Side-chain changes in a minibinder for Mediator subunit 18

The target was Mediator of RNA polymerase II transcription subunit 18, from Caenorhabditis elegans.

Target sequence: MDNLVDIDEDGTQEKLSVNSTPYQTQECVLYGSIFAKNVPDLERRLAGLCDPGCEEFFEHEMSFSLRSSGIMDIKTDIKLRRRFRTEHRIQNYWQLKYIGVPEPDQKCPTIVRKEISSLVHSQDMMTYAKSLGLRMDYEYMTQGKLWTKGNIKILHSILTSTSRAGTYDSNSIKSVSDSALVEISISLPESAEYMPAAKSLRDFADQLMPLVNMEKVDYWKKMFPAQAAPRR

Starting minibinder: DMTFYEFLMMLLALFERYLEANPEDRETAHVRVTLEGKHGSFTVEFTKDLEKARRRIEEFGRRR

Backbone model:
């Protein structure tokens, strides 16, 4: 999401990647939810805490499991994300993310997980996605705003249902329609110590109370626990 | 957990399978993958010239 805005279009920058770079990262994350009617109160708080301005978004996200075991023998969580643009009918750019298994560090106040994020451009994204052997676990659309405070990203969004026949979660989506999801995160280089950033994120999260209680719980895994079935 | 190199090589290998399954698309198929960051980016193009893409990924991975 943030990667769509920060791309350096000039390939010259890539020669500086001899250092450990931020494009392969660890991510500290906290999640919370708030009634949608209370989002304006949250926005007032964020306007006081965050950097000036925010970005509105309307996105389509699909979560996939890798079906092939050829190159990879591990469970793979892949997300494809694209921005909905009502004025553009064709969208050739996707954000493709690999999300690793969370660190089992019980002393860490946030989720910490490896994340690889990329921007993928193709003239036939659906055919390419099929060739990846991906099986879609769920999809949704979100509408909301992105805020920043230094290196902290704050996202609040409302899920908008696109009803999918045969999915159990379409009923869960209806039951969450009164709520907005809040996600805050810090991205770090792979080799960085994560505890200082995790503590900083926890401190920021505490400033959102009592409007939203940010937790070390991945709400998506909470909503879709059956997706833990073995690959293939 | 997967490294940048393994991620890019996985995507390239799957693109190769795509070309094998869809030979009619071989001349026109094109995927551009950009790894994004605040201080730089890396871009690789997948086309029928798979060797070019592999060399670019390997060059990127050697500095890791």
């Amino acid at each position: 999401m943030d990667n769509l805005v920060d791309i350096d279009e000039d390939g010259t920058q890539e020669k500086l990647s001899v250092n450990s770079t931020p494009y392969q990262t660890q991510e500290c994350v906290l999640y919370g939810s708030i009634f949608a009617k209370n989002v304006p109160d949250l926005e007032r708080r964020l306007a006081g805490l965050c950097d000036p301005g925010c970005e509105e978004f309307f996105e389509h996200e699909m979560s996939f499991s890798l079906r092939s075991s050829g190159i990879m023998d591990i469970k793979t969580d892949i997300k494809l994300r694209r921005r909905f643009r009502t004025e553009h009918r064709i969208q050739n750019y996707w954000q493709l993310k690999y999300i690793g298994v969370p660190e089992p560090d019980q002393k860490c106040p946030t989720i910490v997980r490896k994340e690889i994020s990329s921007l993928v451009h193709s003239q036939d994204m659906m055919t390419y996605a099929k060739s990846l052997g991906l099986r879609m676990d769920y999809e949704y659309m979100t509408q909301g705003k992105l805020w920043t405070k230094g290196n902290i990203k704050i996202l609040h969004s409302i899920l908008t249902s696109t009803s999918r026949a045969g999915t159990y979660d379409s009923n869960s989506i209806k039951s969450v329609s009164d709520s907005a999801l809040v996600e805050i995160s810090i991205s770090l280089p792979e080799s960085a110590e994560y505890m200082p950033a995790a503590k900083s994120l926890r401190d920021f999260a505490d400033q959102l109370m009592p409007l939203v209680n940010m937790e070390k719980v991945d709400y998506w895994k909470k909503m879709f626990p059956a997706q833990a079935a073995p690959r293939r | 957990d997967m490294t940048f190199y393994e991620f890019l090589m996985m995507l390239l290998a799957l693109f190769e399978r795509y070309l094998e399954a869809n030979p009619e698309d071989r001349e026109t198929a094109h995927v551009r993958v950009t790894l994004e960051g605040k201080h730089g980016s890396f871009t690789v193009e997948f086309t029928k010239d798979l060797e070019k893409a592999r060399r670019r990924i390997e060059e990127f991975g050697r500095r890791r």

Every structure here was computed rather than measured, and every verdict on binding is a prediction from a modeled interface.

The first variant carried Leu11Tyr, in the binder's first helix. The starting design, our template until something outranked it, had no reliable placement on the target, so what Leu11 touched was unknown. The mutation yielded a binder predicted to grip less firmly than the template. It could not be placed reliably either, leaving no contacts to explain the loss.

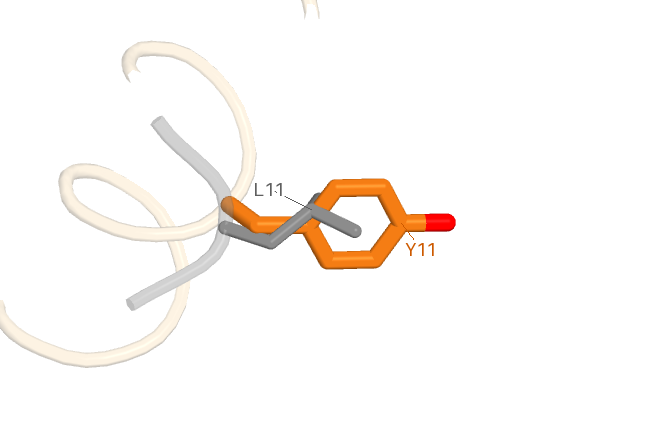
Leu11Tyr, with the old binder laid onto the new pose and no target residue near enough to draw; close-ups show the old side chain in gray, the new one in orange and target residues in blue. Here and below, any dashes link polar atoms that lie close in one sampled model; the text goes by what most predictions agree on, which may be fewer bonds.

Next came Asp1Asn at the binder's amino terminus and Arg63Ser in its second helix, each removing a charge with no known partner. Introduced together, they were a predicted setback for binding. The pose stayed uncertain, and neither mutation could be blamed alone.

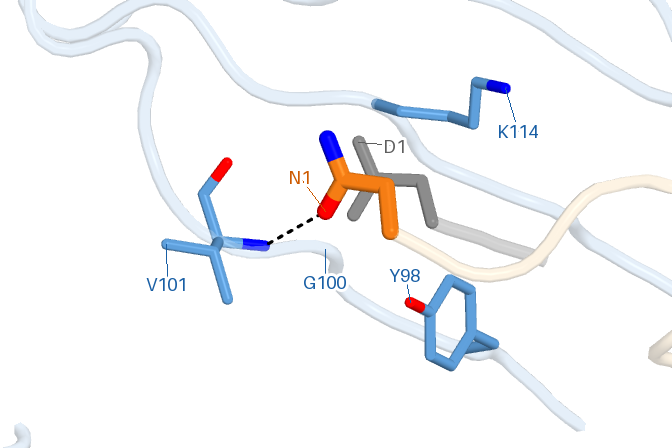
Asp1Asn, with target residues Tyr98, Gly100, Val101 and Lys114.

Leu35Val shortened a side chain in the binder's first strand, where contacts were likewise unknown. The model said that it weakened the interface. Valine has less reach than leucine, which may have mattered, but there was no dependable structure to check.

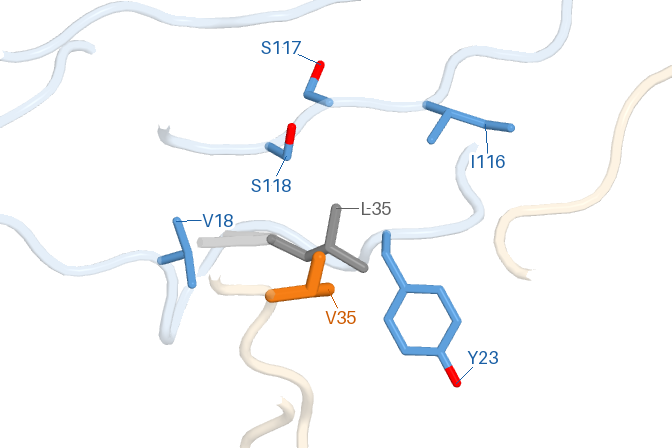
Leu35Val, with target residues Tyr23, Ile116, Ser117 and Ser118.

Arg64Ser replaced the binder's last residue, which had no assigned contacts, with a small, uncharged one. Its computed effect on binding was about neutral. The placement remained unresolved, and the template kept its arginine.

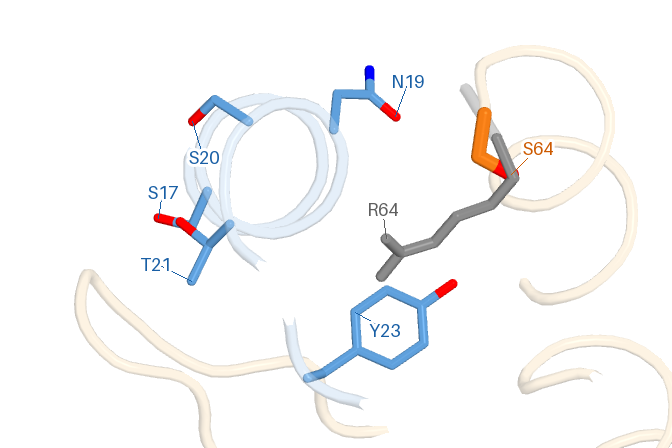
Arg64Ser, with target residues Asn19, Ser20, Thr21 and Tyr23.

Leu35Val then returned with Glu36Gln, which removed the charge next door on the strand; neither original residue had known partners. The predicted grip loosened, again without a trustworthy pose. Since Leu35Val had also lost alone, we could say only that the glutamine did not rescue it.

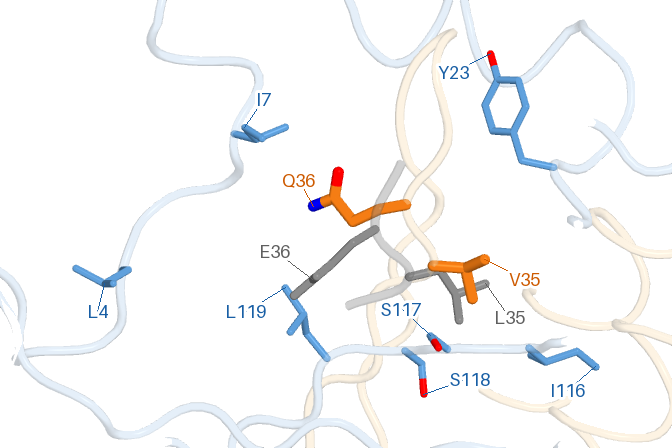
Leu35Val and Glu36Gln, with target residues including Tyr23, Ile116, Ser118 and Leu119.

Thr3Val swapped a hydroxyl for a methyl group in the binder's opening loop, at a site with undefined contacts. With it, the binder likely ranked below the template. No clear binding arrangement emerged to suggest why.

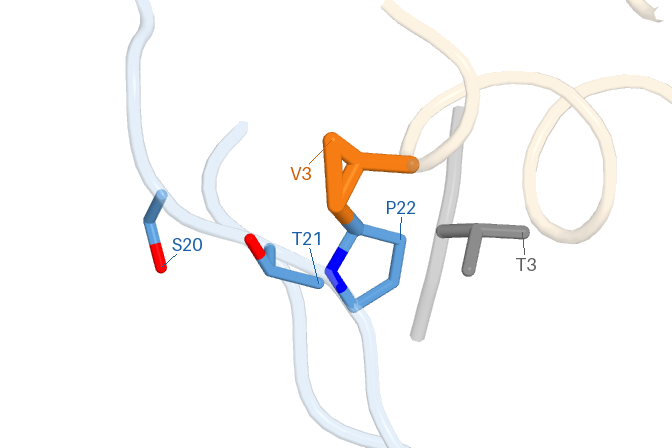
Thr3Val, with the old binder laid onto the new pose, beside target residues Ser20, Thr21 and Pro22.

Val33Phe put an aromatic ring on the binder's first strand, where the valine's partners were unknown. It yielded a binder expected to grip about as firmly as the template. The added bulk did not settle the pose, and the valine stayed.

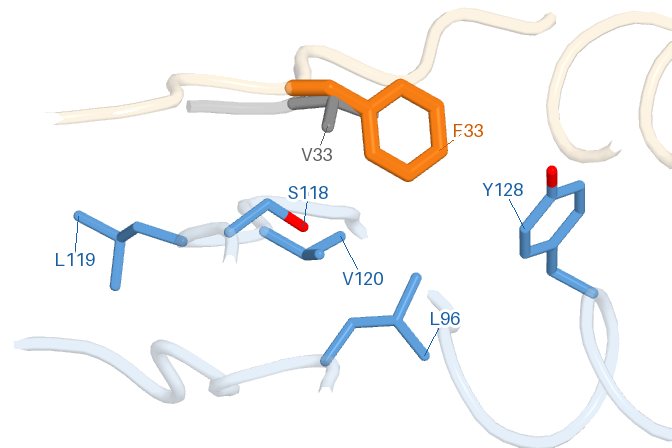
Val33Phe, with target residues Leu96, Ser118, Val120 and Tyr128.

Thr3Leu gave the opening loop a larger nonpolar side chain in place of that same unplaced threonine. In this binder it was a computed setback, with the docking still in doubt. Both nonpolar replacements had lost, perhaps because a polar group just before a helix can help cap it.

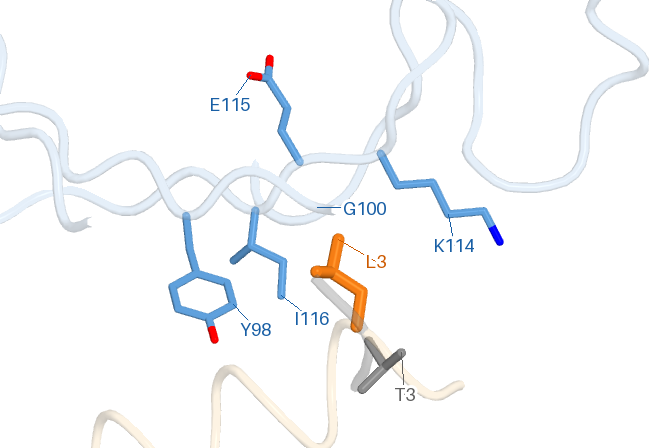
Thr3Leu, with the old binder laid onto the new pose, beside target residues Tyr98, Gly100, Lys114 and Ile116.

Asp25Lys and His30Lys came together, in the loop joining the binder's first helix to its first strand. Neither old residue had contacts we could trust. The model said that the pair greatly strengthened the interface, and this variant became the template. The binder now had a defined pose, in which Lys25 formed a salt bridge with target Asp124 while Lys30 only grazed target His121 and Ser122. Turning a negative charge into a positive one opposite an aspartate plausibly replaced repulsion with attraction, although no variant separated the two mutations.

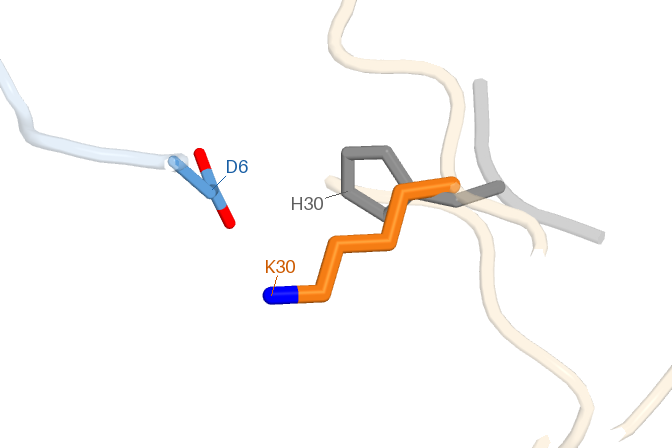
His30Lys, with target residue Asp6.

The next variant combined Asp1Trp with Phe42His. Binder Asp1 had hydrogen-bonded to the backbone of target Val101, and Phe42, in the second strand, had rested against target Tyr23. The predicted effect on binding was severely detrimental, and both mutations were dropped. The pose shifted. Trp1 lay against target Gln24, Tyr98, Gly100, Lys114 and Ile116, while His42 still met target Tyr23 and hydrogen-bonded to the target backbone from Gly11 to Gln13. Other contacts appeared too, but the bond to Val101 was gone, as was one from the backbone of binder Met2 to target Tyr98. The new contacts may have been poor compensation for disturbing the amino terminus or making a nonpolar site more polar.

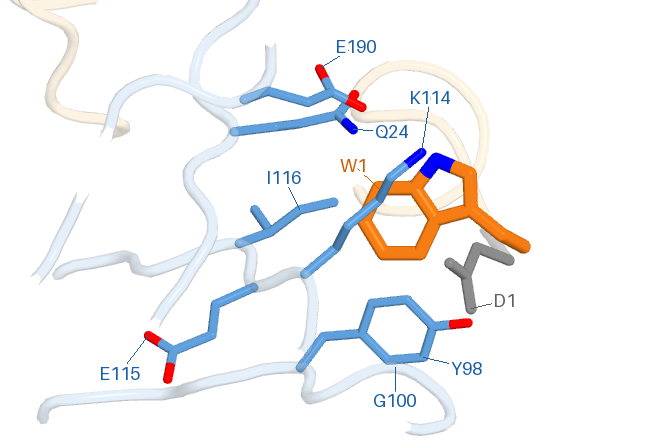
Asp1Trp, with target residues including Gln24, Tyr98, Gly100, Lys114 and Ile116.

Phe4Pro changed the start of the binder's first helix, where the phenylalanine had leaned on target Gln24. The modeled grip tightened, and the proline entered the template. Pro4 kept that contact and also reached target Tyr23 and Ile116. A compact nonpolar side chain probably fitted among these residues better than a large ring, and a helix's first turn generally tolerates proline.

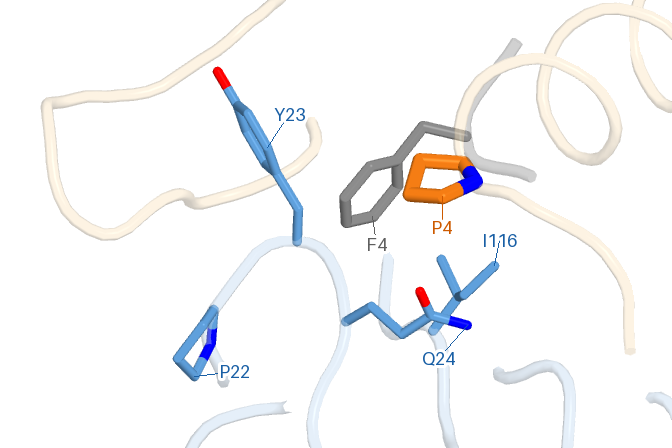
Phe4Pro, with target residues Pro22, Tyr23, Gln24 and Ile116.

Arg64Gln revisited the binder's tail, where the arginine made no lasting contact with the target. With it, the binder likely ranked slightly above the template, and it was carried forward. Gln64 merely brushed target Thr21. That hardly explained the gain, and removing the same charge with serine had been neutral in the starting design.

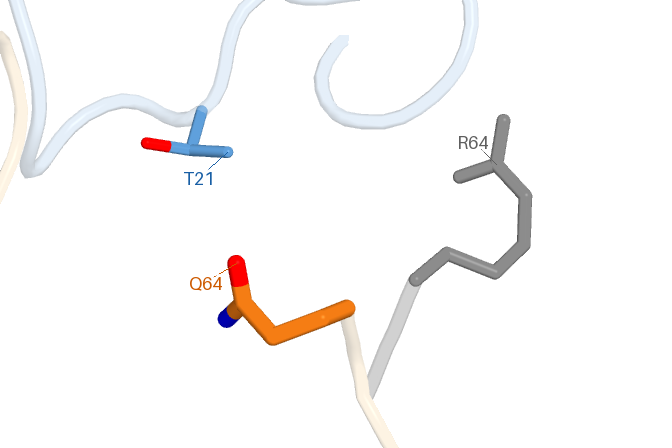
Arg64Gln, with the old binder laid onto the new pose, beside target residue Thr21.

Leu14Gly was then paired with Arg63Ser. Leu14, in the binder's first helix, had sat against target Tyr128, Ser131 and Leu132, and Arg63 had formed a salt bridge with target Glu14. The pair yielded a binder predicted to grip more firmly, which became the template. Gly14 scarcely reached the leucine's former partners, and Ser63 had no persistent contact. Elsewhere, however, binder Asp1 settled against target Gly100, binder Leu11 met target Leu132, and binder Arg17 hydrogen-bonded to that target residue's backbone. Less bulk may have let the binder's helix seat better against the target's. Neither mutation was tested alone, however, so the credit belonged to the pair.

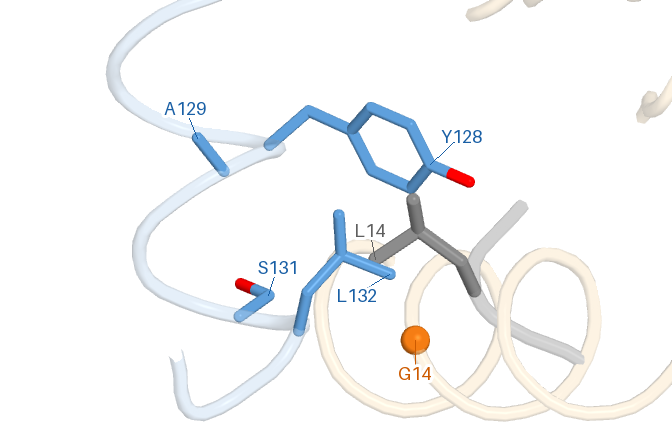
Leu14Gly, with target residues Tyr128, Ala129, Ser131 and Leu132.

Pro4Val replaced the binder proline that touched target Tyr23, Gln24 and Ile116. Introduced here, it was a roughly neutral change for predicted binding, and the proline stayed. Val4 retained the Tyr23 and Ile116 contacts, amid some gains and losses elsewhere. This suggested that compact nonpolar packing mattered more than proline's particular backbone geometry.

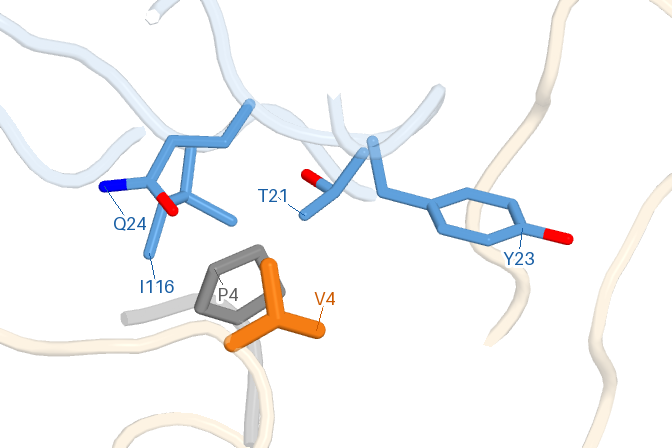
Pro4Val, with target residues Thr21, Tyr23, Gln24 and Ile116.

His39Met altered the loop between the binder's strands, where the histidine lightly touched target Asp8 and Glu14. The model said that it left the interface about as strong as before, so the template was unchanged. Met39 lay against target Pro22, and further contacts appeared, including a hydrogen bond from binder Asp1 to target Tyr98. Why these brought no benefit was unclear.

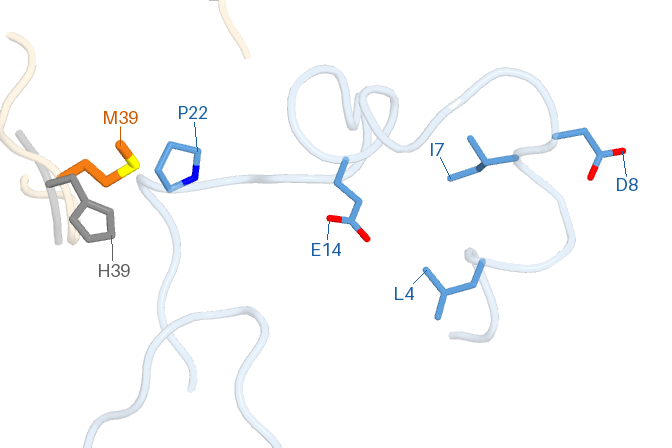
His39Met, with target residues including Asp8, Glu14 and Pro22.

Asp1Asn and Thr3Asn placed two amides in the binder's opening loop. Asp1 had contacted target Gly100 and hydrogen-bonded to the backbone of target Val101, while Thr3 had skimmed target Ile116. The computed effect was about neutral, and neither was kept. Asn1 preserved both interactions, and Asn3 made only glancing contact with target Gln24 and Ile116. In this template the first residue's negative charge seemed dispensable, and position 3 appeared to accept another small polar residue, though opposing effects could have canceled.

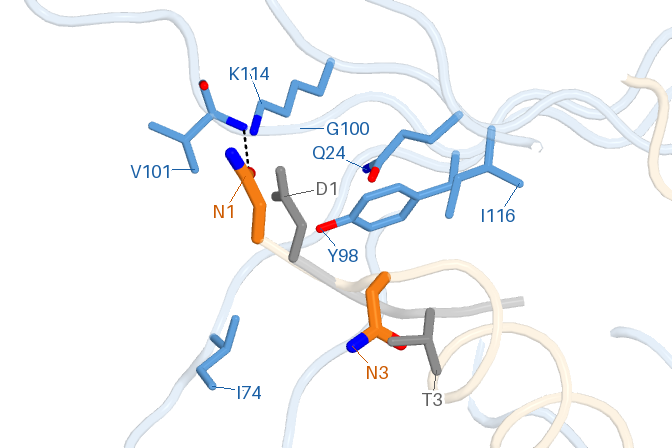
Asp1Asn and Thr3Asn, with target residues including Gln24, Gly100, Val101 and Ile116.

The best design overall carried Phe4Pro, Leu14Gly, Asp25Lys, His30Lys, Arg63Ser and Arg64Gln. It ranked far above the start in predicted binding, and its interface was modeled with confidence.

Final sequence: DMTPYEFLMMLLAGFERYLEANPEKRETAKVRVTLEGKHGSFTVEFTKDLEKARRRIEEFGRSQ

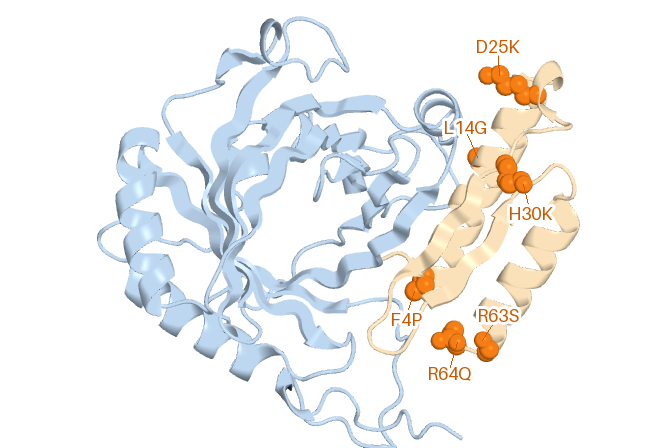
The whole final complex, with the target in pale blue, the binder in pale orange and the side chains that differ from the start as orange spheres.

So what did this target want from a binder? The predictions favored a nonpolar helix face, with binder Phe7, Met10, Leu11 and Phe15 together covering target Ile78, Leu96, Tyr98, Ile116, Tyr128 and Leu132. Beside it, binder Arg32 and Thr34 paired backbone to backbone with target His121 and Leu119, while binder Val31 and Val33 met target Tyr128 and Val120. Target Tyr23 gathered binder Pro4, Leu35, Phe42, Phe60 and Gln64 around it. Many of these binder positions were never varied, so their importance was inferred from the structure.

Around that core, the predictions favored a positive charge at binder position 25, facing target Asp124 alongside a hydrogen bond from binder Tyr18. They also favored minimal bulk at position 14, with binder Arg17 bonding to the target backbone nearby. Both preferences came from paired mutations. Binder position 4 did best with a compact nonpolar residue, and position 1 was suited by a small polar one able to bond to target Val101. The changes to avoid, on the weaker evidence of uncertain poses, were tyrosine at binder position 11, valine at 35, and valine or leucine at 3. The predictions weighed most heavily against combining a bulky tryptophan at position 1 with histidine in place of the binder's Phe42.